Antibody variants against a HicB family antitoxin

The target is a type II toxin-antitoxin system HicB family antitoxin from Actinomycetota: MTSSKTYTAIYDYDTDDHAWNVRIKGVTGCQTYGRSLRQAQSRIREALALWLDVAPVDLSIRDQFPASLASVADDVARARTAAERAGAKAQQQMIEAVRALADLGLSRRDAAELLGLSHQRVHQLLEAS

The starting antibody Fv, with heavy and light chains each numbered sequentially: VH: QVQLVQSGAEVKKPGASVKVSCKASGYTLTDDDIHWVRQAPGQGLEWMGYILFDTGKTKYAQNFQDRVTMTRDTSISTAYMELSRLRSDDTAVYYCARNDFVGFEIKEKYWGQGTTVTVSS VL: DIVMSQSPSSLSASVGDRVTITCKSSQSLLQSGKIPVNLAWYQQKPGKSPKLLIYWVKTRLSGVPDRFSGSGSGTDFTLTISSLQPEDFATYYCQQFNIVSTFGQGTKLEIK

Folding the sequences together gives this model.
Amino acid sequence: MTSSKTYTAIYDYDTDDHAWNVRIKGVTGCQTYGRSLRQAQSRIREALALWLDVAPVDLSIRDQFPASLASVADDVARARTAAERAGAKAQQQMIEAVRALADLGLSRRDAAELLGLSHQRVHQLLEAS
Amino acid sequence: QVQLVQSGAEVKKPGASVKVSCKASGYTLTDDDIHWVRQAPGQGLEWMGYILFDTGKTKYAQNFQDRVTMTRDTSISTAYMELSRLRSDDTAVYYCARNDFVGFEIKEKYWGQGTTVTVSS
Amino acid sequence: DIVMSQSPSSLSASVGDRVTITCKSSQSLLQSGKIPVNLAWYQQKPGKSPKLLIYWVKTRLSGVPDRFSGSGSGTDFTLTISSLQPEDFATYYCQQFNIVSTFGQGTKLEIK
């Protein structure tokens, strides 16, 4: 039983016509366009389904964008990941701080004021521990 | 440099089968589509079908659908075309071909050197 | 399958002549958005593999002289050689490709 293959859709943006051109790598002639990226993605899936004589929902397609645009998208993805890691670290540090202040005997109200949190947030962090 | 190197000439009897190979040299075939085209003596070009090299998915011309099988071996970058139940009018030169794309443009179209198959009683 | 019919089947011409070869499809070849119709022209000399000249109706392959040009739409397509050179005497084929492919029967261009 042959496993499903992920196909690569190669995109190019035409700045003159404000349209996305797309073709399937390794399937000569399987190509289309869309005025939006989502339209181009939908249309190339439909086109490839015809070329392979399969249902569109059964296709696995990976998009490949021009290097200049891919660099911008990669920068955003890295920034989002860094923000997620920073948020997770801050939450862990806050849990540790609330516990440390509770161990010192501070009230939840005083801990909240010191850490710049609501009393409800201090309560939540202690229960998560 | 990409070259497509095909197997040598073959002489067959009617009713037999022939299997022609097409090996990429100077390039590793991955997500390429390999096309097979034949040409009988004094005749025009006739498209037989293609194989998608990475999946093995094929599409054949209608008049070959019952007799042709295209396969590949990814480990040696080689495509194969097998034609069964040979008849005298299958006497032809058989070519493999590949497009080399850069983006949306064809940089080059590579052809094998051709394999002569002679079917005689 | 789509049938591609070339005309003429053969012609004789002299160096320097302008020639036109036509190819007609049995069905309209539809353009996919901005991407041109998938129609190609090939040159073949005796004993040699075919050589791609033009793809997508009018796009010349790199290295093909600008005396070769393609045009057409719908069912009617042409290859024009504006000033024949000695090396242009060969057989020419059109090809369409839409999921399956078909070639025209060829046009033999001979020196007069």

All structures and binding outcomes here are computed predictions, and none has been measured in the lab.

What does heavy F104K do? It underperforms the starting design in silico. Heavy F104, in CDR-H3, lies against the target's D12, N21, V22 and R23, whereas the mutant cannot be placed reliably. A flexible, positive lysine probably makes a poor substitute for a flat ring beside an arginine.

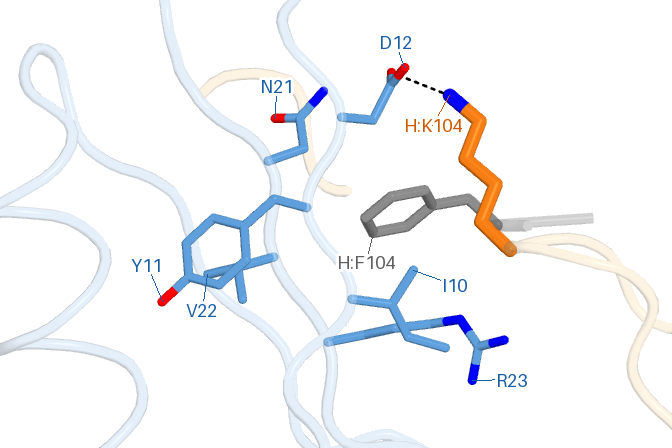
Heavy F104K near target D12, N21 and R23, with the old side chain gray, the new one orange and target residues blue. These views use one predicted model apiece and draw its polar contacts as dashes; some don't hold up in repeat predictions, and the text doesn't count them.

What about heavy F104G? This mutant is also predicted to bind more weakly, and its placement is again uncertain. Glycine adds no charge, so the likelier common cause is loss of the ring that covers the target's strands.

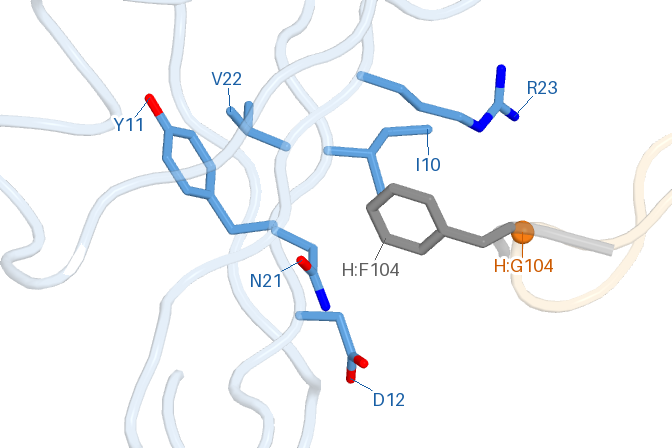
Heavy F104G laid onto the earlier pose, near target D12, N21 and R23.

How does light I35G fare? It is predicted to bind far more tightly and becomes the template, the design on which further mutations are made. In CDR-L1, isoleucine rested on target Q31 and T32, while glycine only grazes them and Y33. Light P36 now meets target Q31, light N38 meets target G29, and heavy Y50 hydrogen-bonds to the target's W51 backbone, although heavy D31 loses its backbone bond to target G26. Removing a branched side chain may let the loop settle more comfortably.

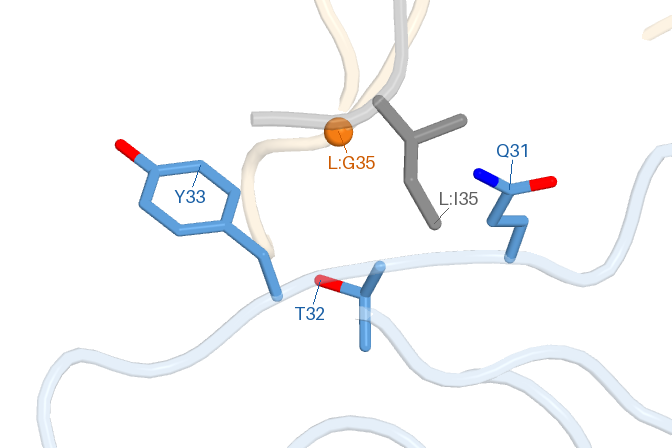
Light I35G near target Q31, T32 and Y33, with the old binder laid onto the new pose.

What happens with light G35S/F97M? The pair is computed to be unfavorable. Serine still only brushes target Q31 and T32. In CDR-L3, methionine contacts target W51 instead of T28 and G29, where the ring sat, and heavy F101 also loses T28. Either a less flexible CDR-L1 or poorer coverage of this target loop could be responsible.

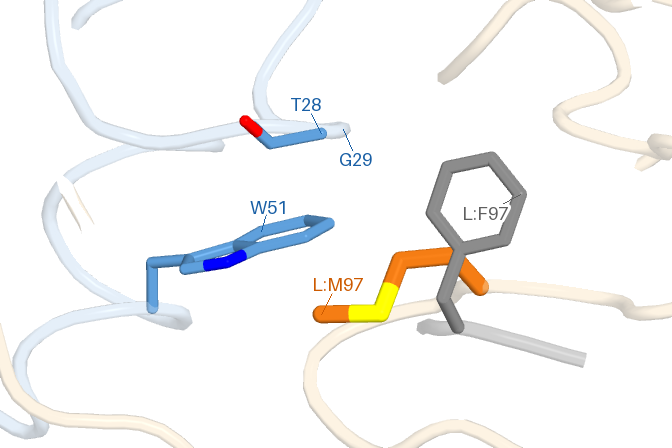
Light F97M with target T28, G29 and W51.

Does heavy F101H change anything? Yes, it underperforms the template in silico. This CDR-H3 phenylalanine spans target R23 and T28, but histidine keeps only R23. Contacts shift elsewhere too, though the smaller, more polar ring seems a poorer match for the threonine.

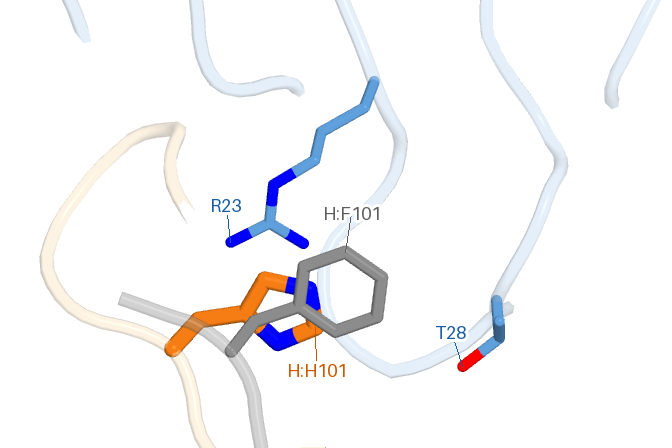
Heavy F101H with target R23 and T28.

What comes of heavy D31S/light N38Q? Predicted binding is far weaker. In CDR-H1, serine stays against target K25 but cannot keep aspartate's salt bridge. Light N38 lay against target G29 and hydrogen-bonded to its backbone, whereas the longer glutamine merely skims G29 and Q31. This mutant alone cannot show which loss matters more.

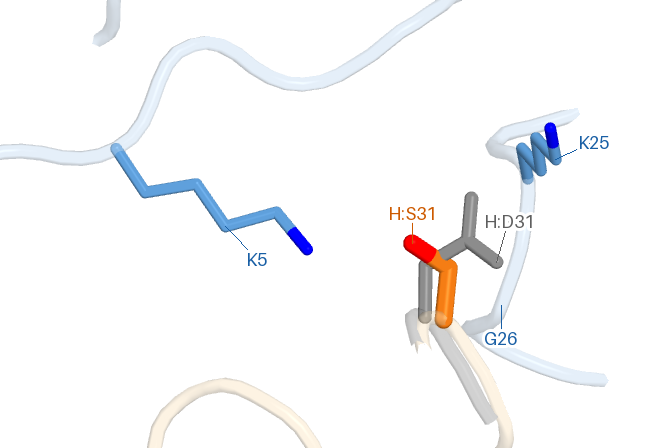
Heavy D31S with target K5, K25 and G26.

How about heavy D33A/light I99M? It is computed to be strongly unfavorable, with no dependable binding orientation. Heavy D33, in CDR-H1, sits along target G26, V27 and T28 and hydrogen-bonds to T28's backbone and side chain, which alanine's methyl group cannot do. Light I99, in CDR-L3, rests on target L50 and W51. A polar anchor and a hydrophobic contact change together, so either could contribute.

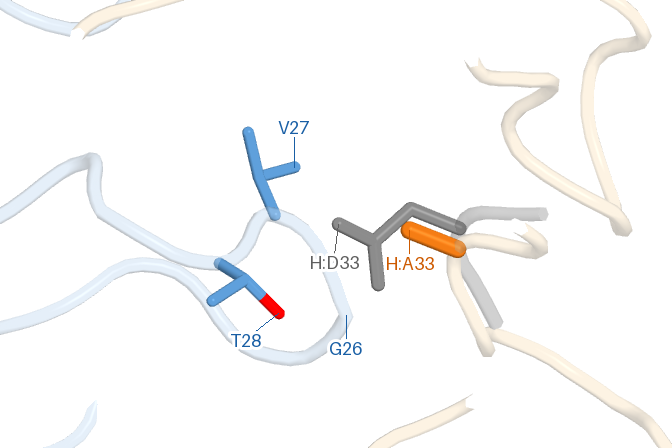
Heavy D33A with target G26, V27 and T28.

What does heavy D31S do alone? Predicted binding is about the same, and the template is kept. Serine again touches target K25 without a salt bridge, so that charge pair looks dispensable. The earlier large drop therefore points to light N38Q, alone or in combination, perhaps because its extra methylene misplaces the amide.

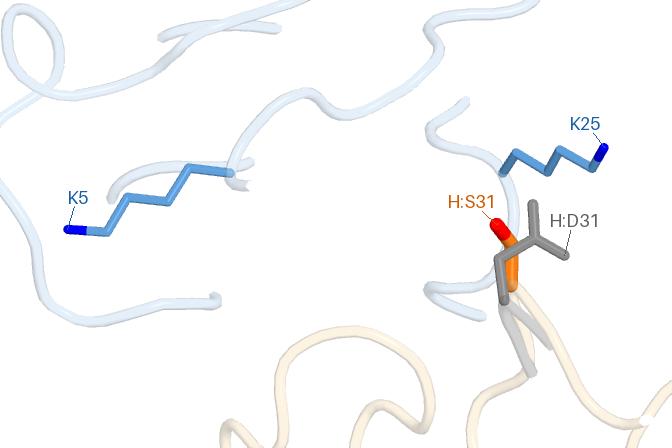
Heavy D31S with target K5 and K25.

Where does heavy K57F/F104W land? It outperforms the template in silico, and both mutations are carried forward. In CDR-H2, lysine touched target L52, while phenylalanine reaches W51 as well, a plausible fit for these hydrophobic helix residues. Tryptophan keeps target D12, N21, V22 and R23 but gives up the template's contacts with I10, Y11 and Q31. Light P36 gains a backbone hydrogen bond to target Q31, and heavy Y50 loses its bond to target W51. Neither mutation can be credited separately.

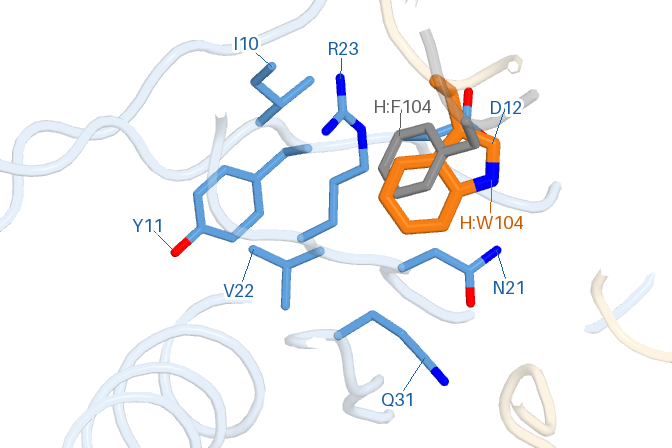
Heavy F104W with target I10, Y11, D12, N21, V22, R23 and Q31.

What is the effect of heavy D31Q/D54M? The mutant is predicted to bind more weakly. The aspartates formed salt bridges with target K25 and K5, respectively. Glutamine stays on K25 and hydrogen-bonds to target T8, while methionine, in CDR-H2, lies against target K5 and Y7. Since heavy D31S was tolerated, losing the charge opposite K5 is the likelier cost, though this is not isolated.

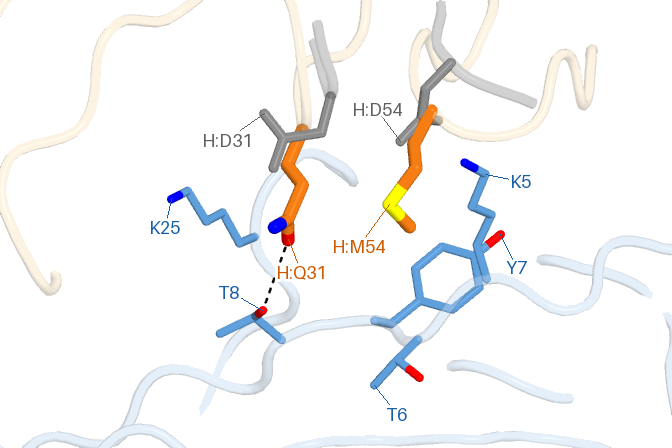
Heavy D31Q/D54M with target K5, Y7, T8 and K25.

And heavy D54E/light I99Y? This combination underperforms in silico. Glutamate preserves the salt bridge to target K5, but tyrosine touches only target W51, where isoleucine also reached L50. Heavy F101 slips off target T28 as well. The bulky ring may fit poorly, although the longer acid could share the blame.

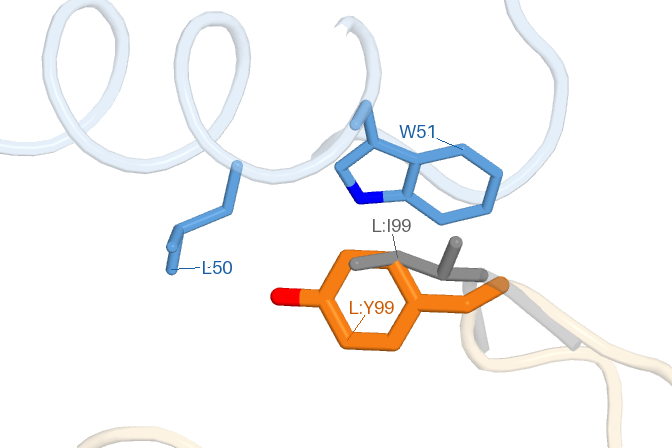
Light I99Y with target L50 and W51.

How does light I99M fare by itself? It is computed to be unfavorable. Methionine retains target L50 and W51, so its own contacts do not explain the drop. As in the tyrosine mutant, heavy F101 loses target T28, hinting that isoleucine's compact shape helps seat the binder. The penalty is milder than with heavy D33A included, which implicates that alanine too, although the templates differ.

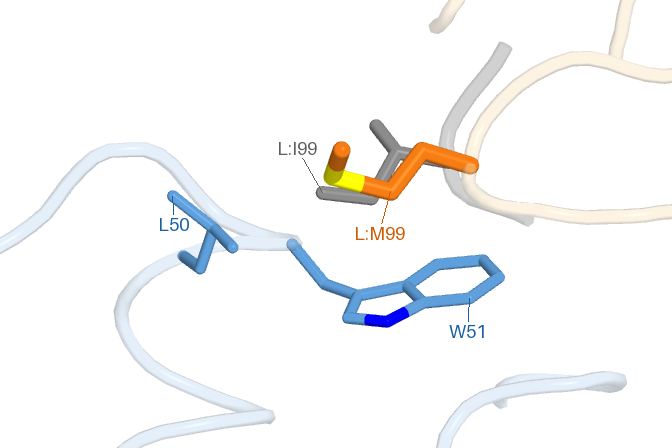
Light I99M with target L50 and W51.

What follows from heavy F101Y? Binding is predicted to weaken. Like histidine, tyrosine keeps target R23 and loses T28, and a new backbone hydrogen bond from heavy W104 to R23 does not compensate. One replacement is smaller and the other larger, but both are more polar, suggesting a preference for a plain phenyl ring.

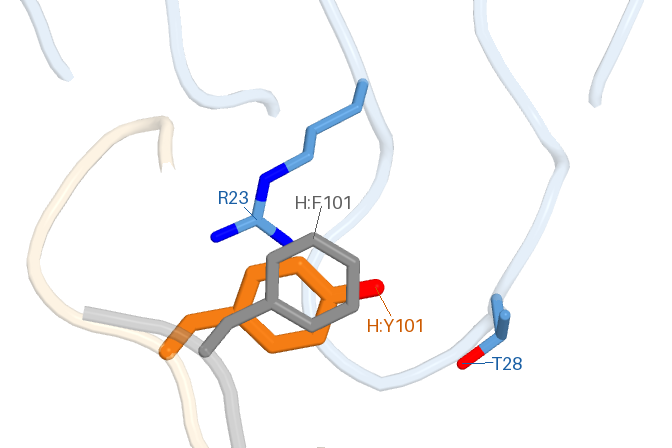
Heavy F101Y with target R23 and T28.

Does heavy D33E/light P36Y make a difference? The pair is roughly neutral in silico and is not carried forward. Glutamate loses target G26 but preserves the contact with V27 and the hydrogen bonds to T28. Tyrosine no longer leans on target Q31 as proline did, yet keeps the backbone bond to it and the contact with N21. The preserved hydrogen bonding may explain the tolerance.

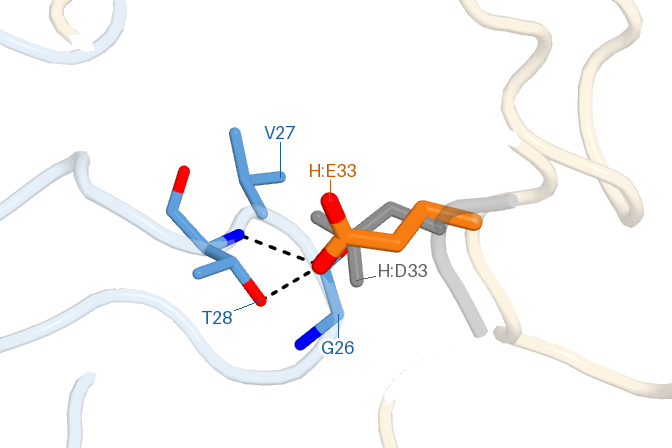
Heavy D33E with target G26, V27 and T28.

What does light G33N/P36K do? It is predicted to bind more tightly and becomes the template. Glycine hardly reached target Y33, whereas light N33 hydrogen-bonds through its backbone to target T32, as does neighboring light K34. Light K36 gives up proline's packing against target N21 and Q31 but keeps the backbone bond to Q31. Heavy W104 also gains a hydrogen bond to the target's I10 backbone. Because the new CDR-L1 bonds use its main chain, the pair probably acts by reshaping the loop.

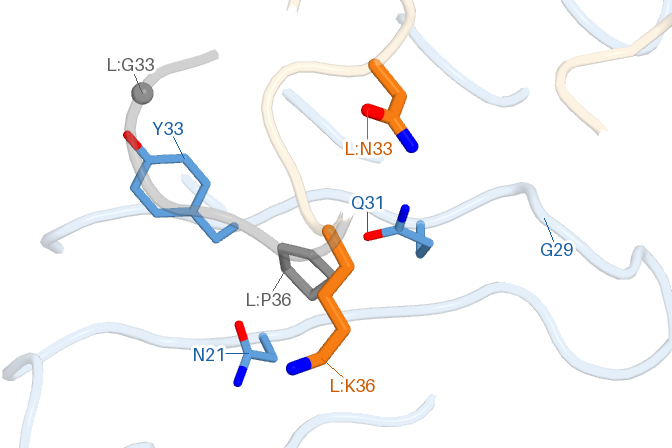
Light G33N/P36K with target N21, G29, Q31 and Y33.

The best design overall carries heavy K57F/F104W and light G33N/I35G/P36K, and is predicted to bind far more tightly than the start, with a confidently modelled interface: VH: QVQLVQSGAEVKKPGASVKVSCKASGYTLTDDDIHWVRQAPGQGLEWMGYILFDTGFTKYAQNFQDRVTMTRDTSISTAYMELSRLRSDDTAVYYCARNDFVGWEIKEKYWGQGTTVTVSS VL: DIVMSQSPSSLSASVGDRVTITCKSSQSLLQSNKGKVNLAWYQQKPGKSPKLLIYWVKTRLSGVPDRFSGSGSGTDFTLTISSLQPEDFATYYCQQFNIVSTFGQGTKLEIK

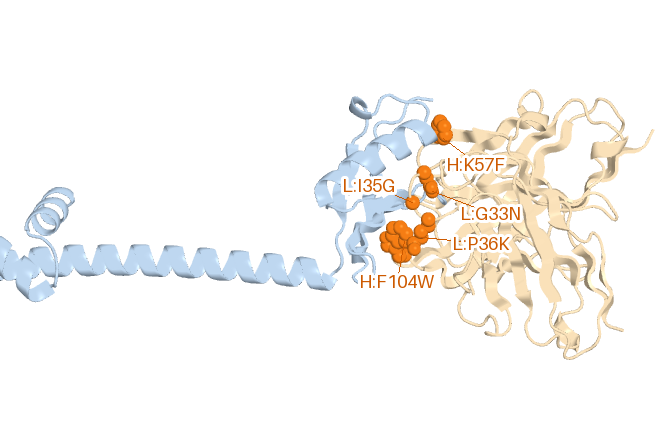
The final complex, with the target pale blue, the binder pale orange and side chains that differ from the start as orange spheres.

Against this target, the predictions favor a binder that surrounds the loop holding T28 and G29, with an acid at heavy 33, asparagine at light 38, and phenylalanines at heavy 101 and light 97. They also favor a large aromatic at heavy 104 over the target's strands, and isoleucine at light 99, possibly helped by phenylalanine at heavy 57, against target L50 to L52. Glycine suits light 35, in a loop that offers its backbone to target Q31 and T32. An acid at heavy 54 facing target K5 seems worth keeping, while the one at heavy 31 appears optional.

The same predictions argue against removing the ring at heavy 104, putting polar rings at heavy 101, or using isoleucine at light 35 or methionine at light 99. The paired mutations further caution against lengthening light 38 or stripping heavy 33 of its hydrogen bonds to target T28.